# Designing a minibinder for an OmpH family protein

The target, an OmpH family outer membrane protein from Bacteroidales, poses a problem of mixed chemistry. Its largely helical binding site intersperses acidic side chains with aliphatic and aromatic ones, so a binder has to cover nonpolar surface without stranding charged groups away from water.

Target sequence: MKKVLLVFGLLMMISMGNSFAQKYALIDMEYILKRIPAYESATKQLEAMTEEWQAEVDKEVETVNAMYKKYQADLAFLAGSEKTKRENEIVAKENAIQELRNQYFGPQGALFEQQEKLIKPIQDNIYEAIKAISTEEGYALVLDRASATSVIFASPSIDISDLVLSRLGY

Starting binder, 72 residues: MEPKLKKLLKKIAPKILGKSKGNQFEILMDAAEKFMGPSDDPEEREKQRKLAVKTALWAIHLAILKQRERSQ

A model of the two together, with the target as the first chain:
């Protein structure tokens, strides 16, 4: 009876020990990204290009709005083919603006290309650092703090954001 | 303004990346501009555009990282 109880107690502790062997970590992705100079440089470059593209589109929208305003002001004196011509010019301008938006911001537009070129390599490096640390330290799961909204408490010791930065050389 | 805008676009961006194949940036820009409202001051409009661009790109980049994390 005493010997059987000891064996069950040992088996229970072994099972509980295996459950507690799982390691979890947290990262703060926003914190990490803020502390990578290459990411800051890449985002500033991308922001500048995107602001310029958006300003160009906005200028073209102002142009078509002025065309429409002039059309409305002239409408009482327009008839027949001249009215149709003015309407067709406005529609053609709107279509050109939409094509410009698509060239910049569409699914294979300039913004997508530049994000793939400038940002994706940096994000890939962060992922590879996390994977390497997880392999070395035995982490079964790594969560971004922003995605872990149901986590009520986490010890500061499981946040590996600074370790990730150190591995990246920061 | 900026913290509230970040909260709004961070909420929207993952839904757009999952559904929309097209003008994801423009959808976020439209939401940002409606949130901030119109301005008669050209200098204020420029500041608003720059903030909207910065915040929209930030939200997209975080959503892409989150989407990649879930696909693992």

Every structure and binding outcome here comes from computation, not measurement. Each mutant is made from and compared with the template, the best design so far.

## The edges and salt bridges of the interface

The first mutant is p.Gly22Ile/p.Gln72Trp. Gly22, in binder helix 2, grazes target Phe105 and Pro107, while the binder's terminal Gln72 lies against target Tyr127 and hydrogen-bonds to it. Binding-wise, this variant is predicted to be severely impaired. No reliable bound arrangement emerges. Both replacements add bulk and could crowd the interface, but this mutant cannot separate their effects.

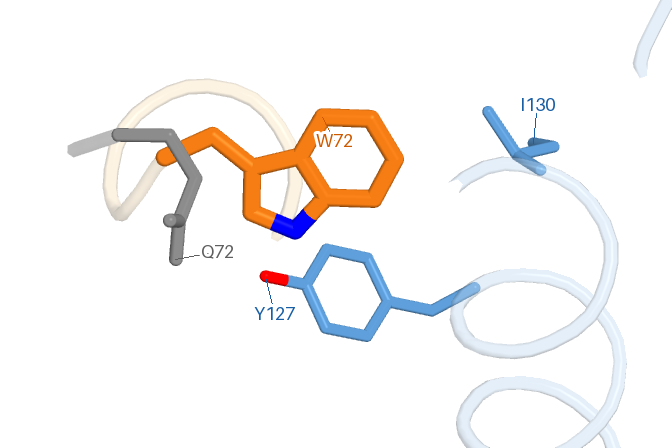
The p.Gln72Trp replacement beside target Tyr127 and Ile130, with the old side chain gray, the new one orange and target residues blue. Here and below, any dashes link polar atoms that lie close in one sampled model; only those that persist from model to model count as bonds in the text.

In p.Arg49Asn, the residue replaced is a helix 3 arginine that forms a salt bridge with target Asp58. Should this replacement be adopted, the target is expected to be held far more weakly. The model cannot place the binder with confidence. Asparagine is short and neutral, so loss of the charge pair is the likely cause.

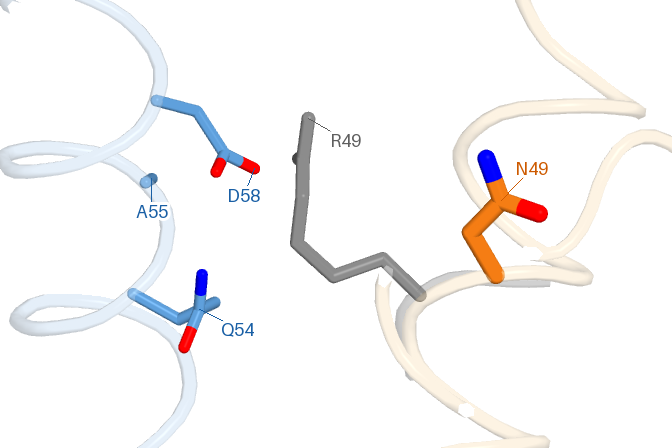
The p.Arg49Asn replacement, overlaid on the template's pose, with target Gln54, Ala55 and Asp58.

Also on helix 3 is p.Lys50Gln/p.Arg68Asn. Binder Lys50 rests against target Glu51. Binder Arg68 pairs with target Asp124 and touches Tyr127, although it lies near the like-charged Lys120. Frankly, the mutant looks like a large step backward in the prediction. It has no dependable docking geometry. Removing positive charge opposite acidic residues may be responsible, though neither replacement is tested alone.

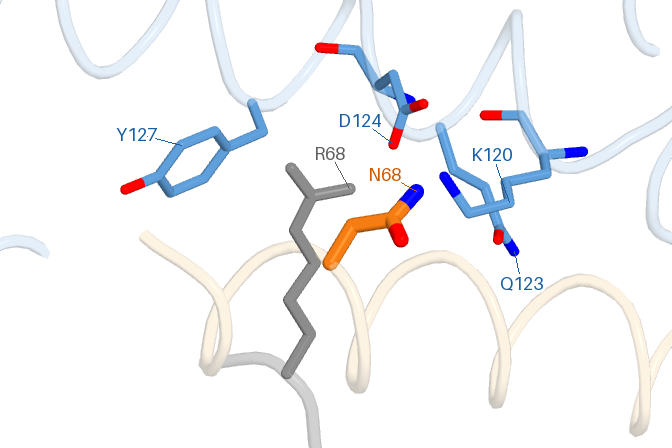
The p.Arg68Asn replacement, overlaid on the template's pose, with target Lys120, Gln123, Asp124 and Tyr127.

The mutant p.Ile64Gln/p.Glu69Leu alters the end of helix 3, where binder Ile64 only brushes target Gln123 and binder Glu69 hardly reaches target Asp144. The computed effect on binding is strongly favorable, and this becomes the template. Gln64 hydrogen-bonds to target Gln123, and Leu69 nestles against target Met29, Tyr127 and Ile130. Nearby, binder Leu65 gains target Ile126, and binder Lys66 forms a salt bridge with target Asp144. Each new side chain seems better matched to its surroundings, amide to amide and hydrocarbon to a nonpolar patch, but the credit belongs to the pair.

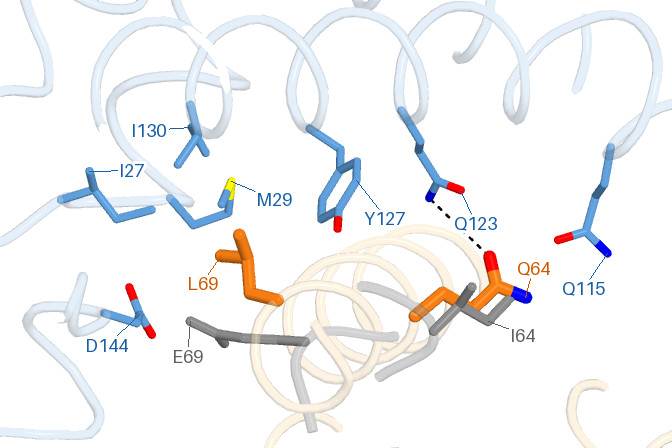
The p.Ile64Gln/p.Glu69Leu replacements among target Met29, Gln123, Tyr127, Ile130 and Asp144.

## The center of the interface

The replacement p.Phe25Tyr adds a hydroxyl to a helix 2 ring that sits against target Thr50, Phe105 and Leu111. The predicted effect on the binder's hold is a much looser grip. No convincing complex is found. Plausibly this mostly nonpolar pocket offers the hydroxyl too little room, or no partner to repay its removal from water.

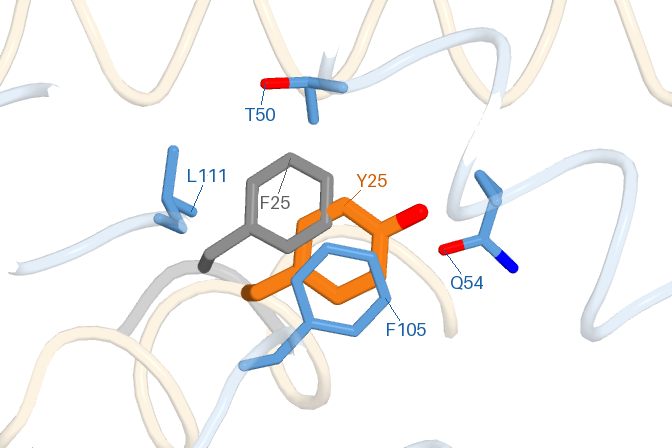
The p.Phe25Tyr replacement, overlaid on the template's pose, with target Thr50, Gln54, Phe105 and Leu111.

Consider p.Trp58Arg, on helix 3, where the tryptophan leans on target Glu30. Note that predicted binding goes up, and the replacement joins the template. Arg58 forms salt bridges with target Glu40 and Glu47 and lies along Thr43. Binder Lys6 now pairs with target Glu30 and binder Lys21 meets target Phe112, although binder Gln64 loses its hydrogen bond. A flexible cation probably suits this acidic neighborhood better than an indole does.

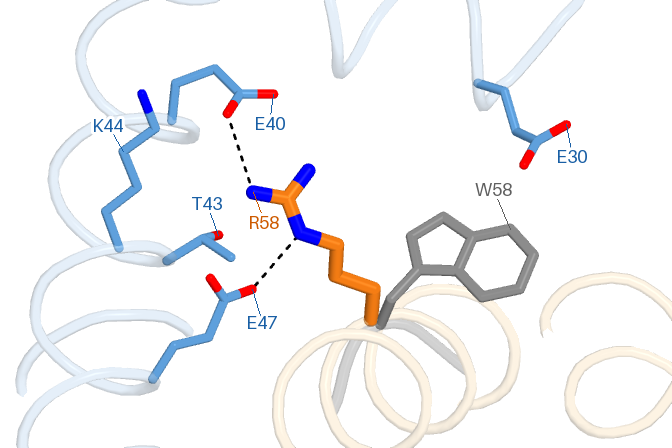
The p.Trp58Arg replacement with target Glu30, Glu40, Thr43 and Glu47.

One position earlier, p.Leu57Phe replaces a leucine seated among target Leu46, Glu47, Thr50 and Leu111. In terms of modeled binding, the variant is greatly impaired. The ring reaches target Thr43 and Gln115 but leaves Thr50. Binder Ile60 and His61 gain contacts, while the recently formed ones of binder Lys6 and Lys21 disappear. The contacts alone do not explain so large a loss; perhaps the rigid ring shifts how the binder sits.

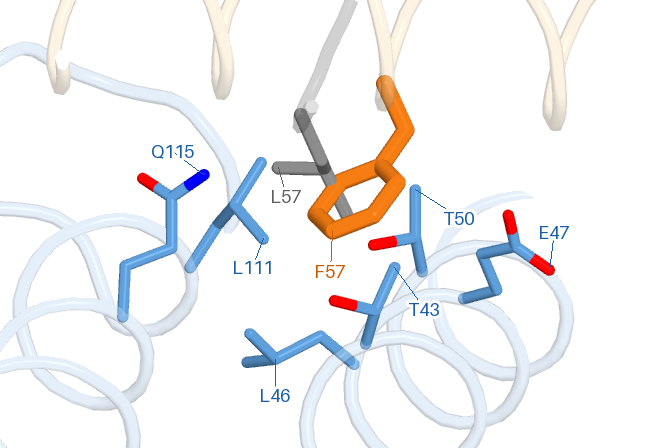
The p.Leu57Phe replacement with target Thr43, Leu46, Glu47, Thr50, Leu111 and Gln115.

## The flanks of the central patch

Both replacements in p.Lys21Tyr/p.Glu33Tyr lie on helix 2. Binder Lys21 touches target Phe112 and pairs with Glu116, while binder Glu33 sits near another acid, target Asp58. Should the pair be adopted, the target is predicted to be held more tightly, so both are carried forward. Tyr21 covers target Leu111, Phe112 and Gln115, and Tyr33 hydrogen-bonds to target Asp58. Binder Gln64 regains its hydrogen bond, while binder His61 loses its bond to target Gln115. Relief of charge repulsion and broader packing may both contribute.

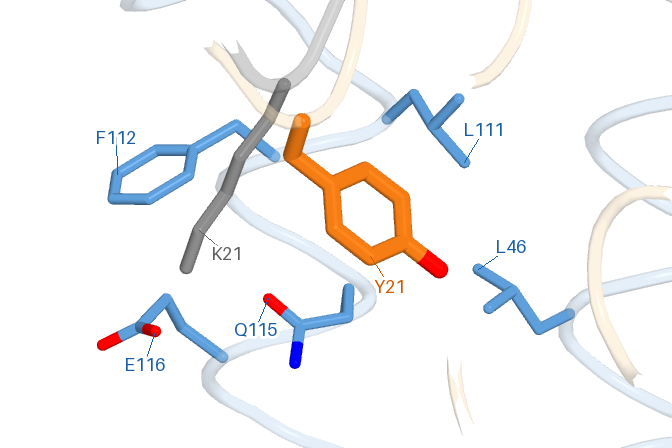
The p.Lys21Tyr replacement with target Leu111, Phe112, Gln115 and Glu116.

Now take p.Lys6Tyr/p.Val53Thr. Lys6, on binder helix 1, pairs with target Glu30 but lies near Lys34; Val53, on binder helix 3, contacts target Glu47, Thr50 and Glu51. Honestly, the prediction looks like a wash, and the template stays. Tyr6 hydrogen-bonds to target Glu30, and Thr53 retains target Thr50 and Glu51. One polar interaction seems to stand in for another, and threonine roughly preserves valine's branched shape.

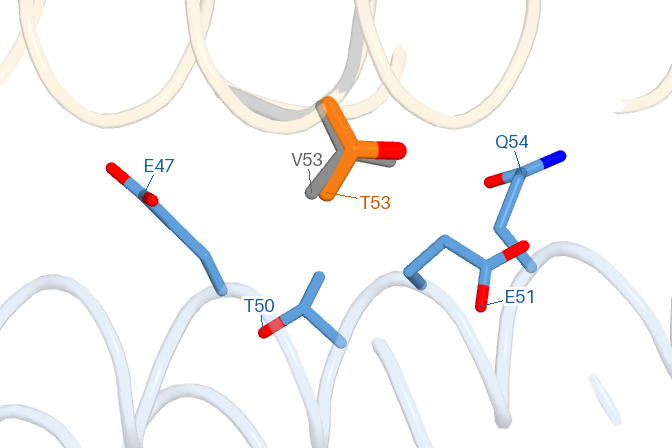
The p.Val53Thr replacement with target Glu47, Thr50, Glu51 and Gln54.

## The C-terminal end of helix 3

In p.Arg68Leu/p.Leu69Tyr, the outgoing arginine bridges to target Asp124 and touches Tyr127, and the outgoing leucine contacts target Ile27 and Ile130. The effect on predicted binding is about neutral, and neither replacement is kept. Leu68 scarcely reaches target Tyr127, whereas Tyr69 spreads over target Met29, Tyr127 and Ile130. Either the salt bridge matters little here or the larger ring compensates for it.

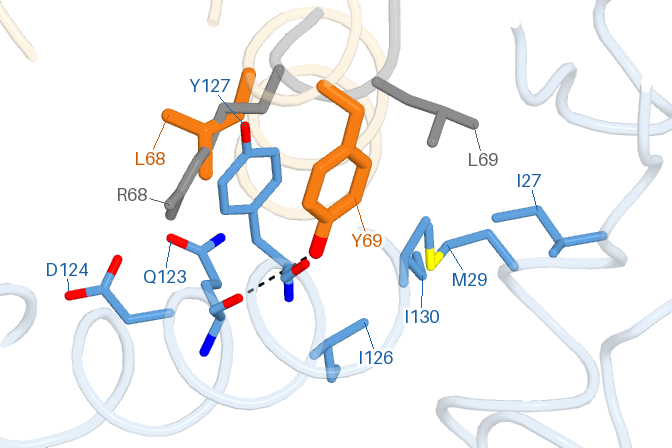
The p.Arg68Leu/p.Leu69Tyr replacements with target Ile27, Met29, Asp124, Tyr127 and Ile130.

The next change is p.Leu65Met/p.Gln72Phe. Binder Leu65 lies against target Met29, Leu33 and Gln123, and binder Gln72 against target Tyr127. The modeled hold is neither appreciably tighter nor looser, so the template stands. Met65 trades target Leu33 for Ile126, Phe72 only skims target Tyr127, and binder His61 loses a backbone hydrogen bond with target Gln123. Methionine probably fills much the same space as leucine, while the terminal ring finds little to cover.

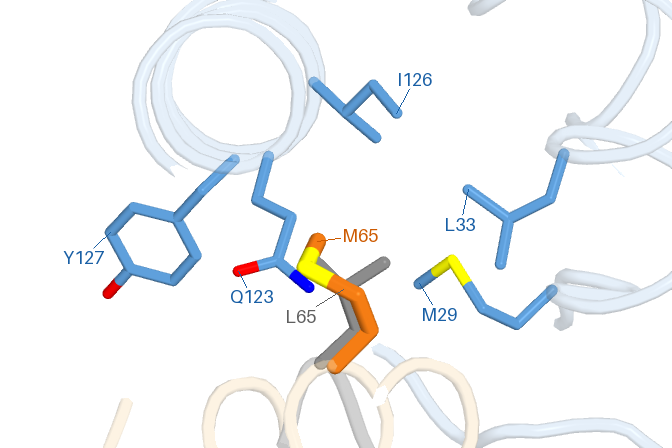
The p.Leu65Met replacement with target Met29, Leu33, Gln123 and Ile126.

With p.Leu62Val, a binder side chain touching target Met29 and Glu30 becomes shorter. Here computed binding essentially stays put, and the template keeps leucine. Val62 still reaches both target residues, which may explain the tolerance despite some reshuffling of neighboring contacts.

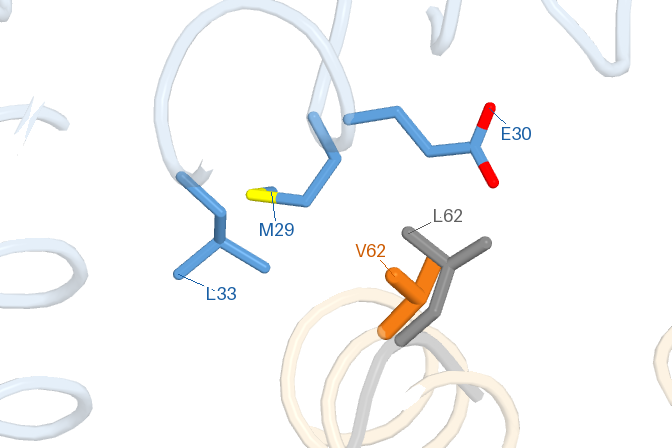
The p.Leu62Val replacement with target Met29, Glu30 and Leu33.

## The binding faces of helices 2 and 3

The replacement p.Gly22Ile now appears alone, in a template whose glycine lightly touches target Phe105 and Leu111. Binding-wise, the variant is predicted to be impaired, and glycine stays. Ile22 makes only glancing contact with target Asn102, Phe105 and Gly106. Among other shifts, binder Ser20 loses target Pro107. The branched side chain seems to disturb a close approach without gaining useful packing, and it may also have contributed to the earlier result with p.Gln72Trp.

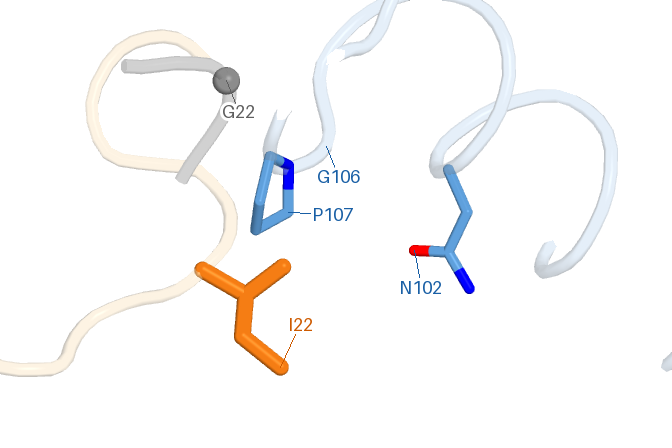
The p.Gly22Ile replacement, with the template overlaid on the mutant's pose, near target Asn102, Gly106 and Pro107.

Next door, p.Tyr21Leu removes the ring that covers target Leu111, Phe112 and Gln115. Should leucine be adopted, the target is expected to be held about equally tightly; the template retains tyrosine. Leu21 contacts the same target residues, suggesting that nonpolar bulk suffices here without an aromatic ring or a hydroxyl.

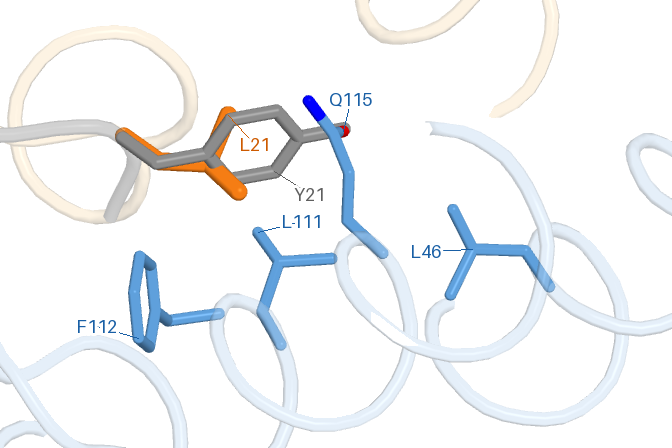
The p.Tyr21Leu replacement with target Leu46, Leu111, Phe112 and Gln115.

On helix 3, p.Leu57Met/p.Leu62Ala replaces two leucines, the first contacting target Leu46, Glu47, Thr50 and Leu111, the second target Met29 and Glu30. As modeled, this mutant looks like a step backward and is set aside. Met57 no longer reaches target Leu111, and Ala62 makes no lasting contact with the target. Thinner packing is the likely reason, but either position could be responsible.

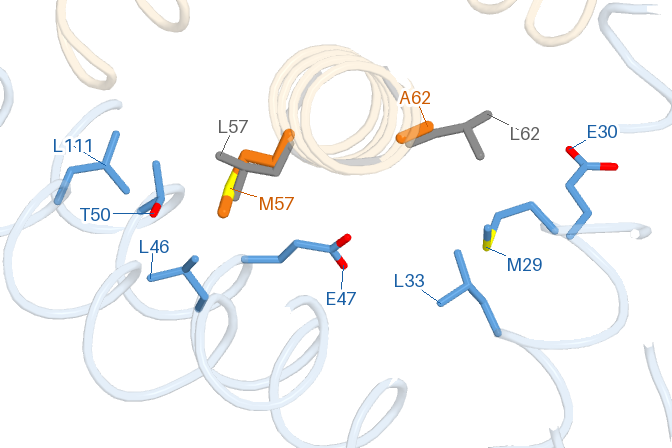
The p.Leu57Met/p.Leu62Ala replacements with target Met29, Glu30, Leu46, Glu47, Thr50 and Leu111.

In p.Glu26Val/p.Lys50Arg, the helix 2 glutamate pairs with target Arg101 and touches Phe105, while the helix 3 lysine rests on target Glu51. The predicted effect on binding is roughly neutral, leaving the template unchanged. Val26 keeps target Phe105 without the salt bridge, and Arg50 keeps target Glu51. That bridge appears dispensable, unless the arginine offsets its loss.

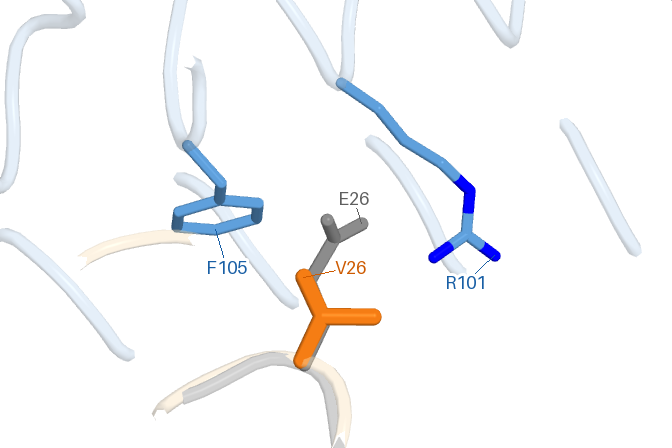
The p.Glu26Val replacement with target Arg101 and Phe105.

## The whole interface

The best design of the series carries p.Lys21Tyr/p.Glu33Tyr/p.Trp58Arg/p.Ile64Gln/p.Glu69Leu. Its interface is modeled with confidence, and its predicted binding is far better than that of the starting binder.

Its sequence: MEPKLKKLLKKIAPKILGKSYGNQFEILMDAAYKFMGPSDDPEEREKQRKLAVKTALRAIHLAQLKQRLRSQ

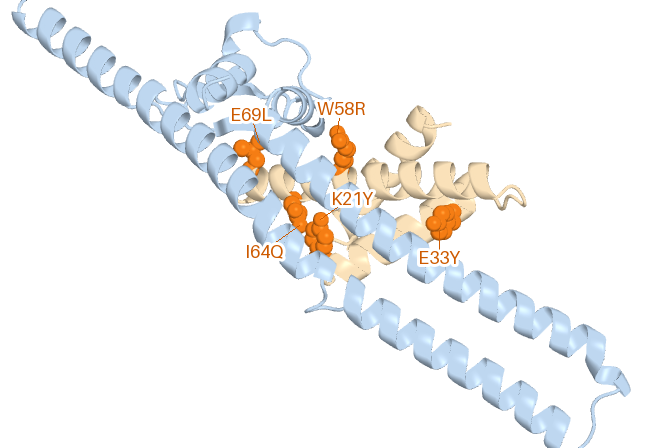
The final complex, with the target pale blue, the binder pale orange and side chains that differ from the start as orange spheres.

The predictions favor a closely fitted nonpolar center, with binder Phe25 and Leu57 against the patch formed by target Leu46, Thr50, Phe105 and Leu111. Around it, they favor glycine at binder position 22 and accept tyrosine or leucine at 21 and leucine or valine at 62.

Opposite the target's acids, they favor cations and hydrogen-bond donors: binder Arg49 for target Glu51 and Asp58, and binder Arg58 for target Glu40 and Glu47. Paired replacements also support binder Tyr33 beside target Asp58, binder Gln64 beside target Gln123, and a hydrophobic side chain at binder position 69 near target Ile130.

They disfavor an added hydroxyl at binder position 25, a phenyl ring at 57, branched bulk at 22 and a short neutral residue at 49. They also warn against removing the positive charges at 50 and 68 together, or thinning the packing at 57 and 62 together.